# Fitting an antibody to a bacterial toxin's helical face

How does an antibody grip a surface where oily and charged side chains sit side by side? This toxin from Pseudomonadota presents helices that mix leucines with arginines, lysine and acids, beside a short strand. Covering the nonpolar patches is favorable, but burying a charge without a partner is costly.

Toxin sequence: MPHYLLSESARQDILSIRDYTLETWGTAQAGKYLSMLKQRLEWLAGNPALGKNRDEVSEGYLSFPEGRHVIFYRLDEDGIEVIAIVHQSEDIDTHFSE

Starting antibody Fv: VH: EVQLVESGGSVVQPGRALRLSCAASGITISNYDMYWVRQAPGKGLEWLGVIWYDGSNKYYADSVKGRFTISRDNSKNTLYLQMNSLRIEDTAVYYCAKLTGLFGSPPYDQDVWGQGTTVTVSS VL: QSVLTQPRSVSGSPGQSVTISCTGTSSDIGLANYVSWYQQHPGKAPKFMIYDVSKRASGVPDRFSGSKSGNTASLIISGLQAEDEADYYCSSEVNFTAIVFGGGTQLTVL

Here is the predicted structure of the unmutated complex.
């Protein structure tokens, strides 16, 4: 069964999004938003080729938008590896500069 | 090998305080929210509280709110539970845990439970 | 604070199937996709069995399955074996701040 794997960076991104959305929108709206993100990750694991090619960031990277964020991922042997979940307004070069 | 090891359980009188520790190895707890759960003799599991990965937020069950405080020292990879004003009904085995949340992804994000440490409150 | 309702006990014979229910509210079961199940043998810490309503944890036999309908999650154990005799707990993450456990179900294999 296809699944997603979170990198440590992607895990930190999710925790930061939880912190921000709970502080800004409250528990109900944050819960709805985070559930949408999870459903998208599961959907991408089953439909990995449908992302936008992002080889200009790093070879093999793909992206897909969800809400206010863009999910960056690459193909993995049983689904996808989520590399980052970046706010749509964030400078991609800065985020991936390591 | 990922391990959580609780310590500090003992027999104490009502009204006293006790501090439990949870030492983690094989896992970097600064990447995870951490939990305390207890189980009284012959009873079910009771969630006690959570501390967020960076210590920024803590939430407690009503049964212990105001008496128990969770803390963490990420530099020592250790979680703590400070228990004040102990009551006979606080008698239980106390577990620390990393519980897989909404975005869990086994096998890498499976729950990890300690072995438990026993607290007995009796006069 | 919400409590998830489980039957106190269930029983079955070797080779049969049993279902353990876990009923809550829309906020802790119905709308939440994160429901877990734990197995606990006497004197031992809980063992992680099912996560995300229906996904098996590593090393869990495929005779254990989970589902959810409305405000009720279910653990289904098919092909009962003697070692399945244990206590079973459901849990759910509520509002990203609390974990709610069910009261536990004692499974007896007769």
């Amino acid at each position: 069964m296809p699944h997603y794997l979170l990198s440590e960076s992607a895990r930190q991104d999710i925790l930061s999004i939880r912190d921000y959305t709970l502080e800004t929108w409250g528990t109900a709206q944050a819960g709805k938003y985070l559930s949408m993100l999870k459903q998208r990750l599961e959907w991408l694991a089953g439909n990995p080729a449908l992302g936008k090619n992002r080889d200009e960031v790093s070879e093999g990277y793909l992206s897909f938008p969800e809400g206010r964020h863009v999910i960056f991922y690459r193909l993995d042997e049983d689904g996808i590896e989520v590399i980052a979940i970046v706010h749509q307004s964030e400078d991609i070069d800065t985020h991936f500069s390591e | 090998e990922v391990q959580l090891v609780e310590s500090g359980g003992s027999v104490v009188q009502p009204g006293r305080a006790l501090r439990l520790s949870c030492a983690a190895s094989g896992i970097t707890i600064s990447n995870y929210d951490m939990y305390w759960v207890r189980q009284a003799p012959g009873k079910g599991l009771e969630w006690l509280g959570v501390i967020w990965y960076d210590g920024s937020n803590k939430y407690y069950a009503d049964s212990v709110k105001g008496r128990f405080t969770i803390s963490r020292d990420n530099s020592k990879n250790t979680l703590y539970l400070q228990m004040n004003s102990l009551r006979i009904e606080d008698t239980a085995v106390y577990y620390c845990a990393k519980l897989t949340g909404l975005f869990g992804s086994p096998p890498y994000d499976q729950d990890v439970w300690g072995q438990g440490t026993t607290v007995t409150v009796s006069s | 604070q919400s409590v998830l309702t489980q039957p106190r006990s269930v029983s079955g014979s070797p080779g049969q199937s049993v279902t353990i229910s876990c009923t809550g509210t829309s906020s802790d079961i119905g709308l939440a996709n994160y429901v877990s199940w734990y197995q606990q043998h006497p004197g031992k810490a809980p063992k992680f069995m099912i996560y995300d309503v229906s996904k098996r944890a590593s090393g869990v036999p495929d005779r254990f399955s989970g589902s959810k309908s409305g405000n009720t999650a279910s653990l289904i154990i098919s092909g009962l074996q003697a070692e399945d005799e244990a206590d079973y707990y459901c849990s759910s993450e509520v509002n990203f701040t609390a974990i709610v456990f069910g009261g536990g179900t004692q499974l007896t294999v007769l």

Antibody residues are marked HC (heavy chain) or LC (light chain); all others belong to the toxin. Numbering is sequential along each chain. All structures and binding outcomes here are computed, and none has been measured. Each mutant is compared with the parent sequence, the best design so far, which carries forward unless replaced.

## The edges of the site

Problem: What happens when HC Tyr32 goes to Phe and LC Asp52 to Tyr?

Solution: Predicted binding is weaker. HC Phe32 loses the tyrosine's packing on Arg11, while LC Tyr52 trades a salt bridge to Lys38 for packing and a hydrogen bond. The antibody shifts, shedding contacts with Gln12, Asp19 and Leu34. Either edit could be responsible.

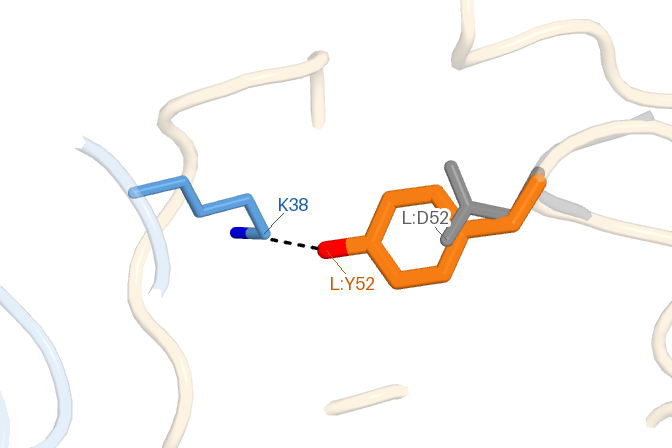
LC Asp52 to Tyr beside Lys38, with the old side chain gray, the new one orange and toxin residues blue. Dashes in these pictures mark polar contacts in a single prediction; some don't hold up in repeat predictions, and the text doesn't count them.

Problem: What does LC Gly30 to Arg do?

Solution: The modelled interface is about as good as before. Glycine makes no steady contact, and arginine only grazes Thr27 and Gly31, neither of which offers a complementary charge.

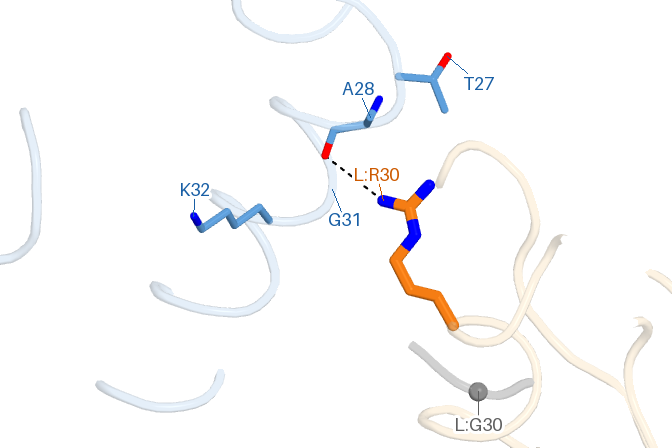
LC Gly30 to Arg near Thr27 and Gly31.

Problem: How does HC Tyr53 to Val fare with HC Asp109 to Gln?

Solution: Predicted binding is far weaker, and the antibody cannot be placed reliably. The edits remove a ring lying against Gln12 and Leu15 and a charge paired with Arg11. Their effects cannot be separated.

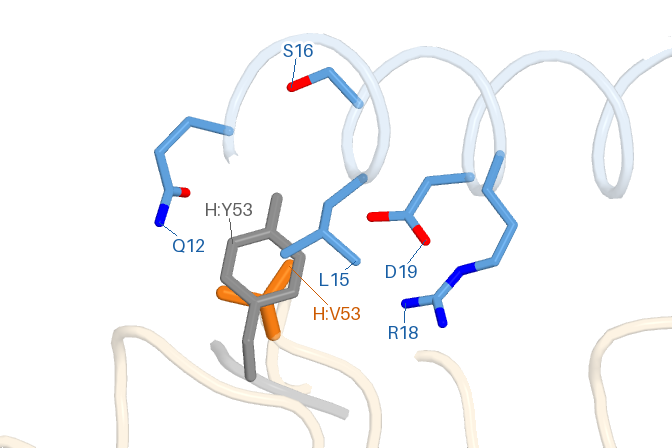
HC Tyr53 to Val near Gln12 and Leu15.

Problem: What follows from HC Tyr108 to Glu?

Solution: Predicted binding barely changes. Glutamate rests against Leu5 as tyrosine does, suggesting that this contact needs no ring. HC Ser105 loses its hydrogen bond to the Tyr4 backbone at little apparent cost.

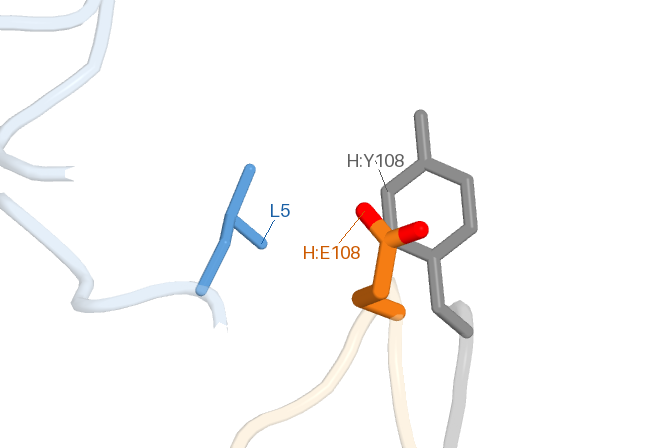
HC Tyr108 to Glu beside Leu5.

## The heavy-chain loops around Arg18

Problem: What if HC Asn31 goes to Ser and HC Trp52 to Phe?

Solution: The modelled interface improves, and this becomes the parent sequence. At HC 31, hydrogen bonds to Glu8 and Gln12 give way to one from its backbone to Arg11. HC Phe52 covers Arg18, Asp19 and Leu22 just as tryptophan does. HC Asp109 loses its salt bridge to Arg11, so the contacts offer no obvious explanation for the gain.

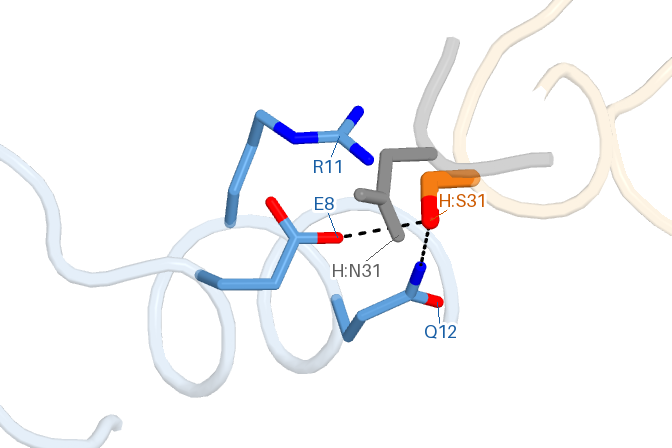
HC Asn31 to Ser near Glu8, Arg11 and Gln12.

Problem: How does the complex respond to HC Asp33 to Trp?

Solution: The edit is predicted to destabilize it severely, leaving no dependable pose. Aspartate forms a salt bridge with Arg18; tryptophan removes that charge and probably crowds the site.

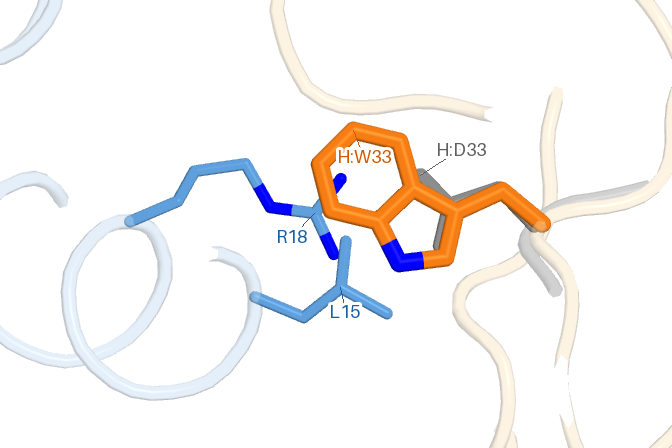
HC Asp33 to Trp near Leu15 and Arg18.

Problem: What comes of HC Phe52 to Trp with HC Pro106 to Ala?

Solution: The modelled interface deteriorates. Tryptophan touches the same three residues as phenylalanine, while alanine gives up proline's contact with Leu5, which HC Tyr108 picks up. Ring size or a looser loop could be the cause.

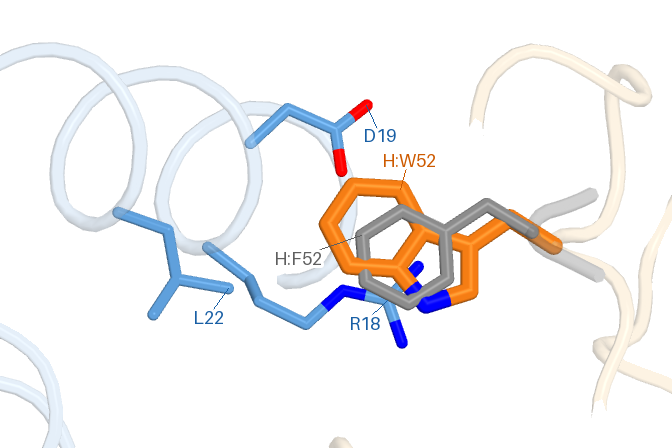
HC Phe52 to Trp against Arg18, Asp19 and Leu22.

Problem: And HC Asp33 to Gln?

Solution: Predicted binding is much weaker, with no trustworthy pose. Glutamine can hydrogen-bond but cannot balance the charge of Arg18, and its extra length may fit poorly.

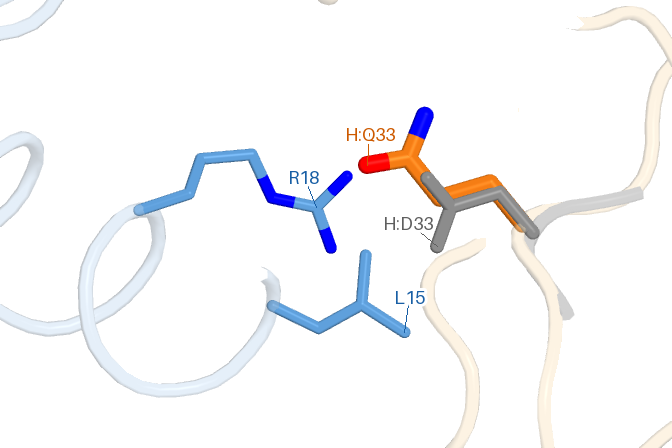
HC Asp33 to Gln near Leu15 and Arg18.

## The nonpolar patches

Problem: What do HC Phe52 to Gln and HC Phe103 to Leu do together?

Solution: They are predicted to destabilize the complex. Glutamine replaces the ring's broad packing with a hydrogen bond to Asp19. Leucine keeps Ile14 and Leu34 and adds Arg18, but loses Leu37, Lys38 and Leu41. New contacts along the strand apparently cannot offset the reduced nonpolar cover.

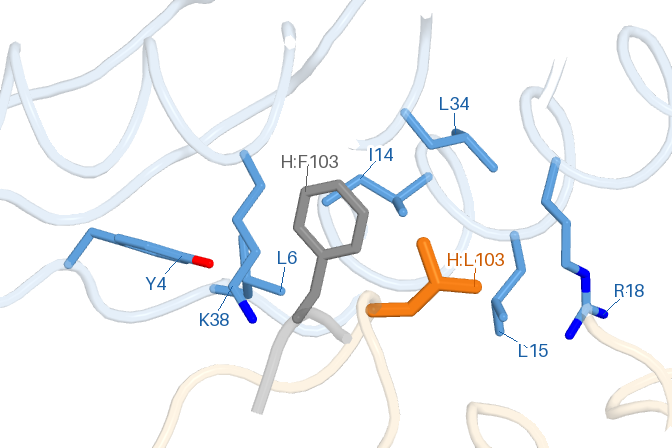
HC Phe103 to Leu among Ile14, Arg18, Leu34 and Lys38.

Problem: Does HC Pro106 to Ser make a difference?

Solution: Predicted binding holds roughly steady. Serine leaves Leu5 and just brushes Leu6, and HC Leu102 stops packing against Lys38. Proline itself seems dispensable here.

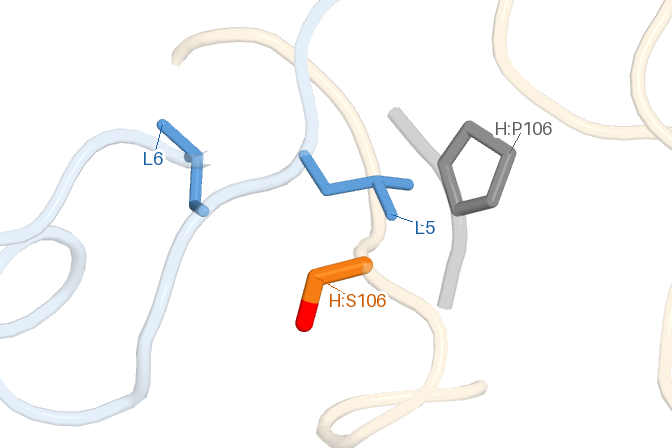
HC Pro106 to Ser near Leu5 and Leu6.

Problem: What about LC Phe96 to Leu?

Solution: Predicted binding is stronger, making this the new parent sequence. In the previous parent, phenylalanine packs only on Leu34; leucine reaches Arg18, Leu22, Ala30, Gly31 and Leu34. A branched side chain probably nestles between the helices more easily than a flat ring.

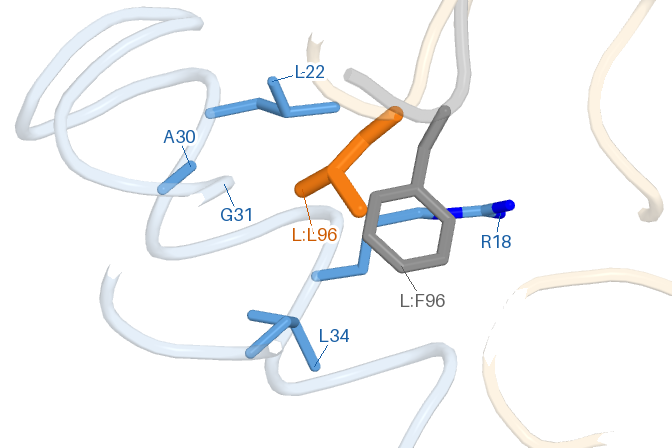
LC Phe96 to Leu among Arg18, Leu22, Ala30, Gly31 and Leu34.

## The basic side chains and their neighbors

Problem: What is the effect of HC Tyr32 to Glu?

Solution: The modelled interface is essentially no better or worse. Packing on Arg11 becomes a salt bridge, while HC Tyr108 loses its hydrogen bond to Glu8. These changes may cancel.

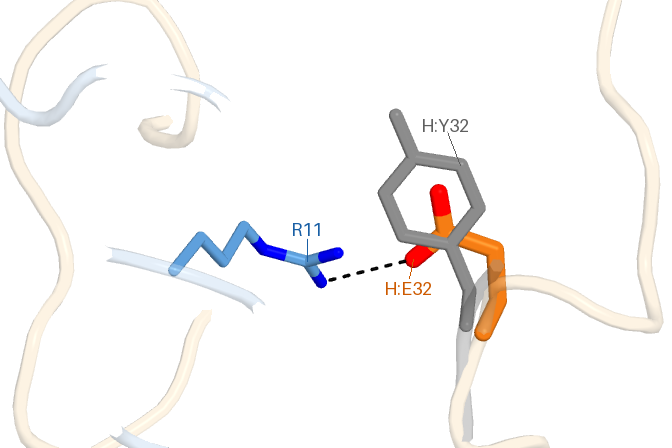
HC Tyr32 to Glu beside Arg11.

Problem: How does HC Gly104 to Val combine with LC Asp52 to Tyr?

Solution: The pair is predicted to destabilize the complex. Valine, like glycine, only skims Tyr4. LC Tyr52 packs on Lys38 and swaps a likely repulsion from Glu42 for a hydrogen bond, but forfeits the salt bridge. HC Leu102 also loses its backbone hydrogen bond to Lys38, perhaps because valine restricts the loop.

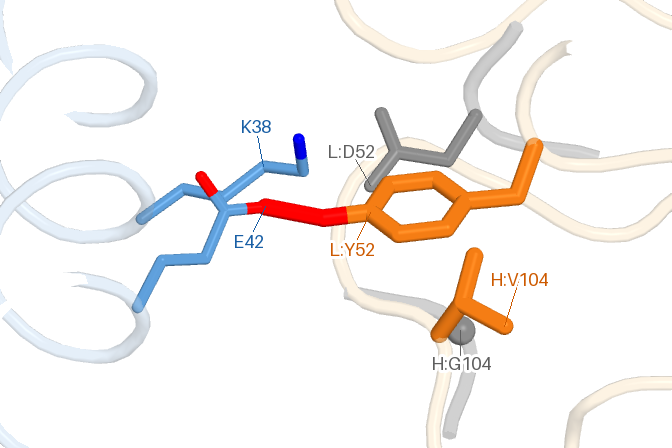
LC Asp52 to Tyr and HC Gly104 to Val, with Lys38 and Glu42.

Problem: Where does HC Asp33 to Glu lead?

Solution: The modelled interface deteriorates sharply. Glutamate pairs with Arg11 instead of Arg18, the antibody shifts, and HC Phe52 leaves Leu22. Taken with the tryptophan and glutamine mutants, this suggests that the position needs both a negative charge and a short reach.

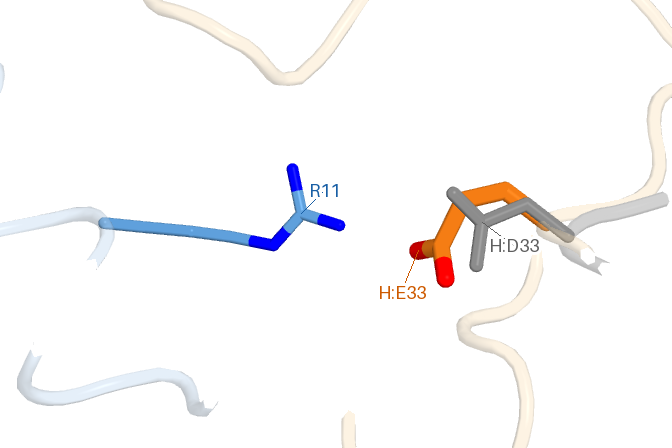
HC Asp33 to Glu with Arg11.

## The CDR3 loops and the strand

Problem: What results from HC Phe103 to Asp with LC Asp52 to Tyr?

Solution: Predicted binding is far weaker. Aspartate abandons the pocket of Ile14, Leu34, Leu37 and Leu41 and hardly meets Arg11 or Lys38. LC Tyr52 lies against Glu42, without the Lys38 salt bridge. A charge plausibly suits this oily pocket poorly, though both edits may contribute.

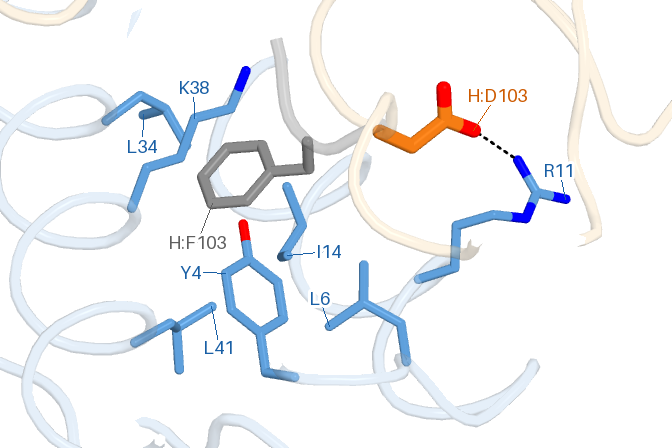
HC Phe103 to Asp near Arg11, Ile14, Leu34, Lys38 and Leu41.

Problem: What happens with HC Pro106 to Ala and LC Leu96 to Phe?

Solution: The modelled interface deteriorates. The ring contacts only Gly31, losing leucine's wider fit, and alanine scarcely reaches Leu5. HC Tyr108 also lets go of Leu6, Glu8 and Arg11. This agrees with the earlier preference for leucine, although alanine may share the blame.

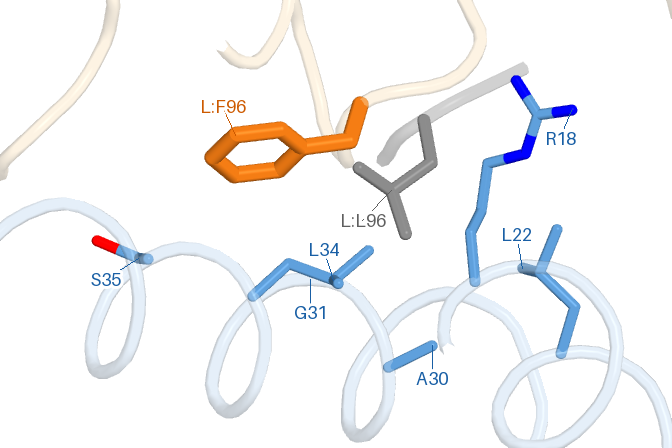
LC Leu96 to Phe near Leu22, Gly31 and Leu34.

Problem: How do HC Tyr53 to Lys and HC Ser105 to Tyr fare?

Solution: Predicted binding is much weaker. Lysine keeps the Leu15 contact and adds a hydrogen bond to Gln12. HC Tyr105 trades serine's contact with Tyr4 for Leu5 and Leu6, including a bond to the Leu6 backbone. Meanwhile, HC Pro106 and HC Tyr108 lose strand contacts and HC Leu102 loses its bond to Lys38, so the new ring may be displacing its own loop.

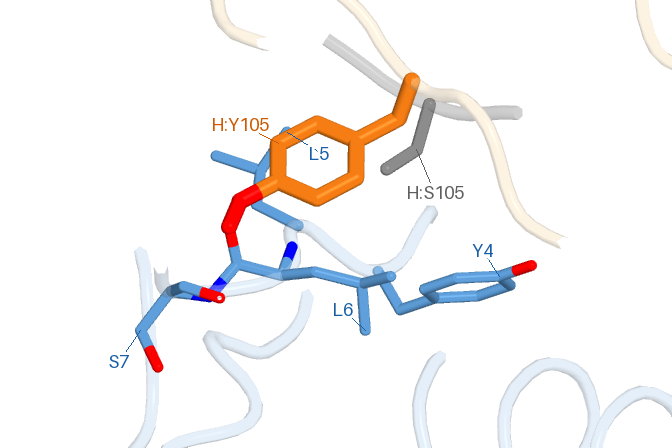
HC Ser105 to Tyr along Tyr4, Leu5 and Leu6.

## What this toxin wants from a binder

The best design carries HC Asn31 to Ser, HC Trp52 to Phe and LC Phe96 to Leu. Its predicted binding is far stronger than the starting antibody's, with moderate confidence in the modelled interface.

Final antibody Fv: VH: EVQLVESGGSVVQPGRALRLSCAASGITISSYDMYWVRQAPGKGLEWLGVIFYDGSNKYYADSVKGRFTISRDNSKNTLYLQMNSLRIEDTAVYYCAKLTGLFGSPPYDQDVWGQGTTVTVSS VL: QSVLTQPRSVSGSPGQSVTISCTGTSSDIGLANYVSWYQQHPGKAPKFMIYDVSKRASGVPDRFSGSKSGNTASLIISGLQAEDEADYYCSSEVNLTAIVFGGGTQLTVL

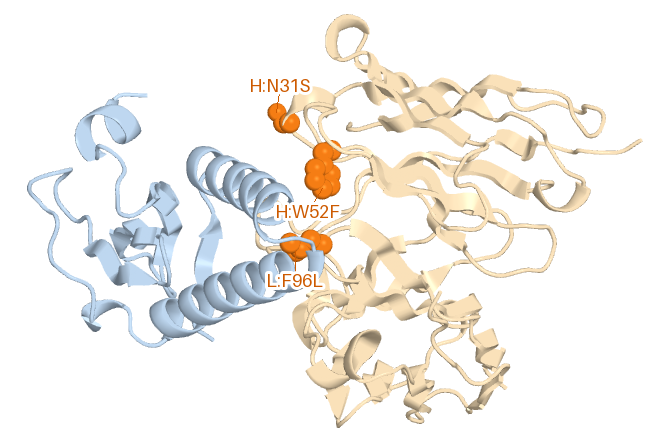
The final complex, with the toxin pale blue, the antibody pale orange and the changed side chains as orange spheres.

The predictions most clearly favor a short acid, HC Asp33, facing Arg18, and a branched nonpolar residue, LC Leu96, between Leu22 and Leu34. With evidence only from paired edits, they also favor HC Phe103 in the pocket beside Ile14, HC Phe52 over Arg18 and Leu22 along with HC Ser31, HC Tyr53 on Leu15, and LC Asp52 opposite Lys38.

LC 30 and HC 32, 106 and 108 each tolerate a polar or charged replacement without predicted gain. The models argue against lengthening or neutralizing HC Asp33 and, more tentatively, against putting a charge in the nonpolar pocket or adding bulk at HC 104 and 105.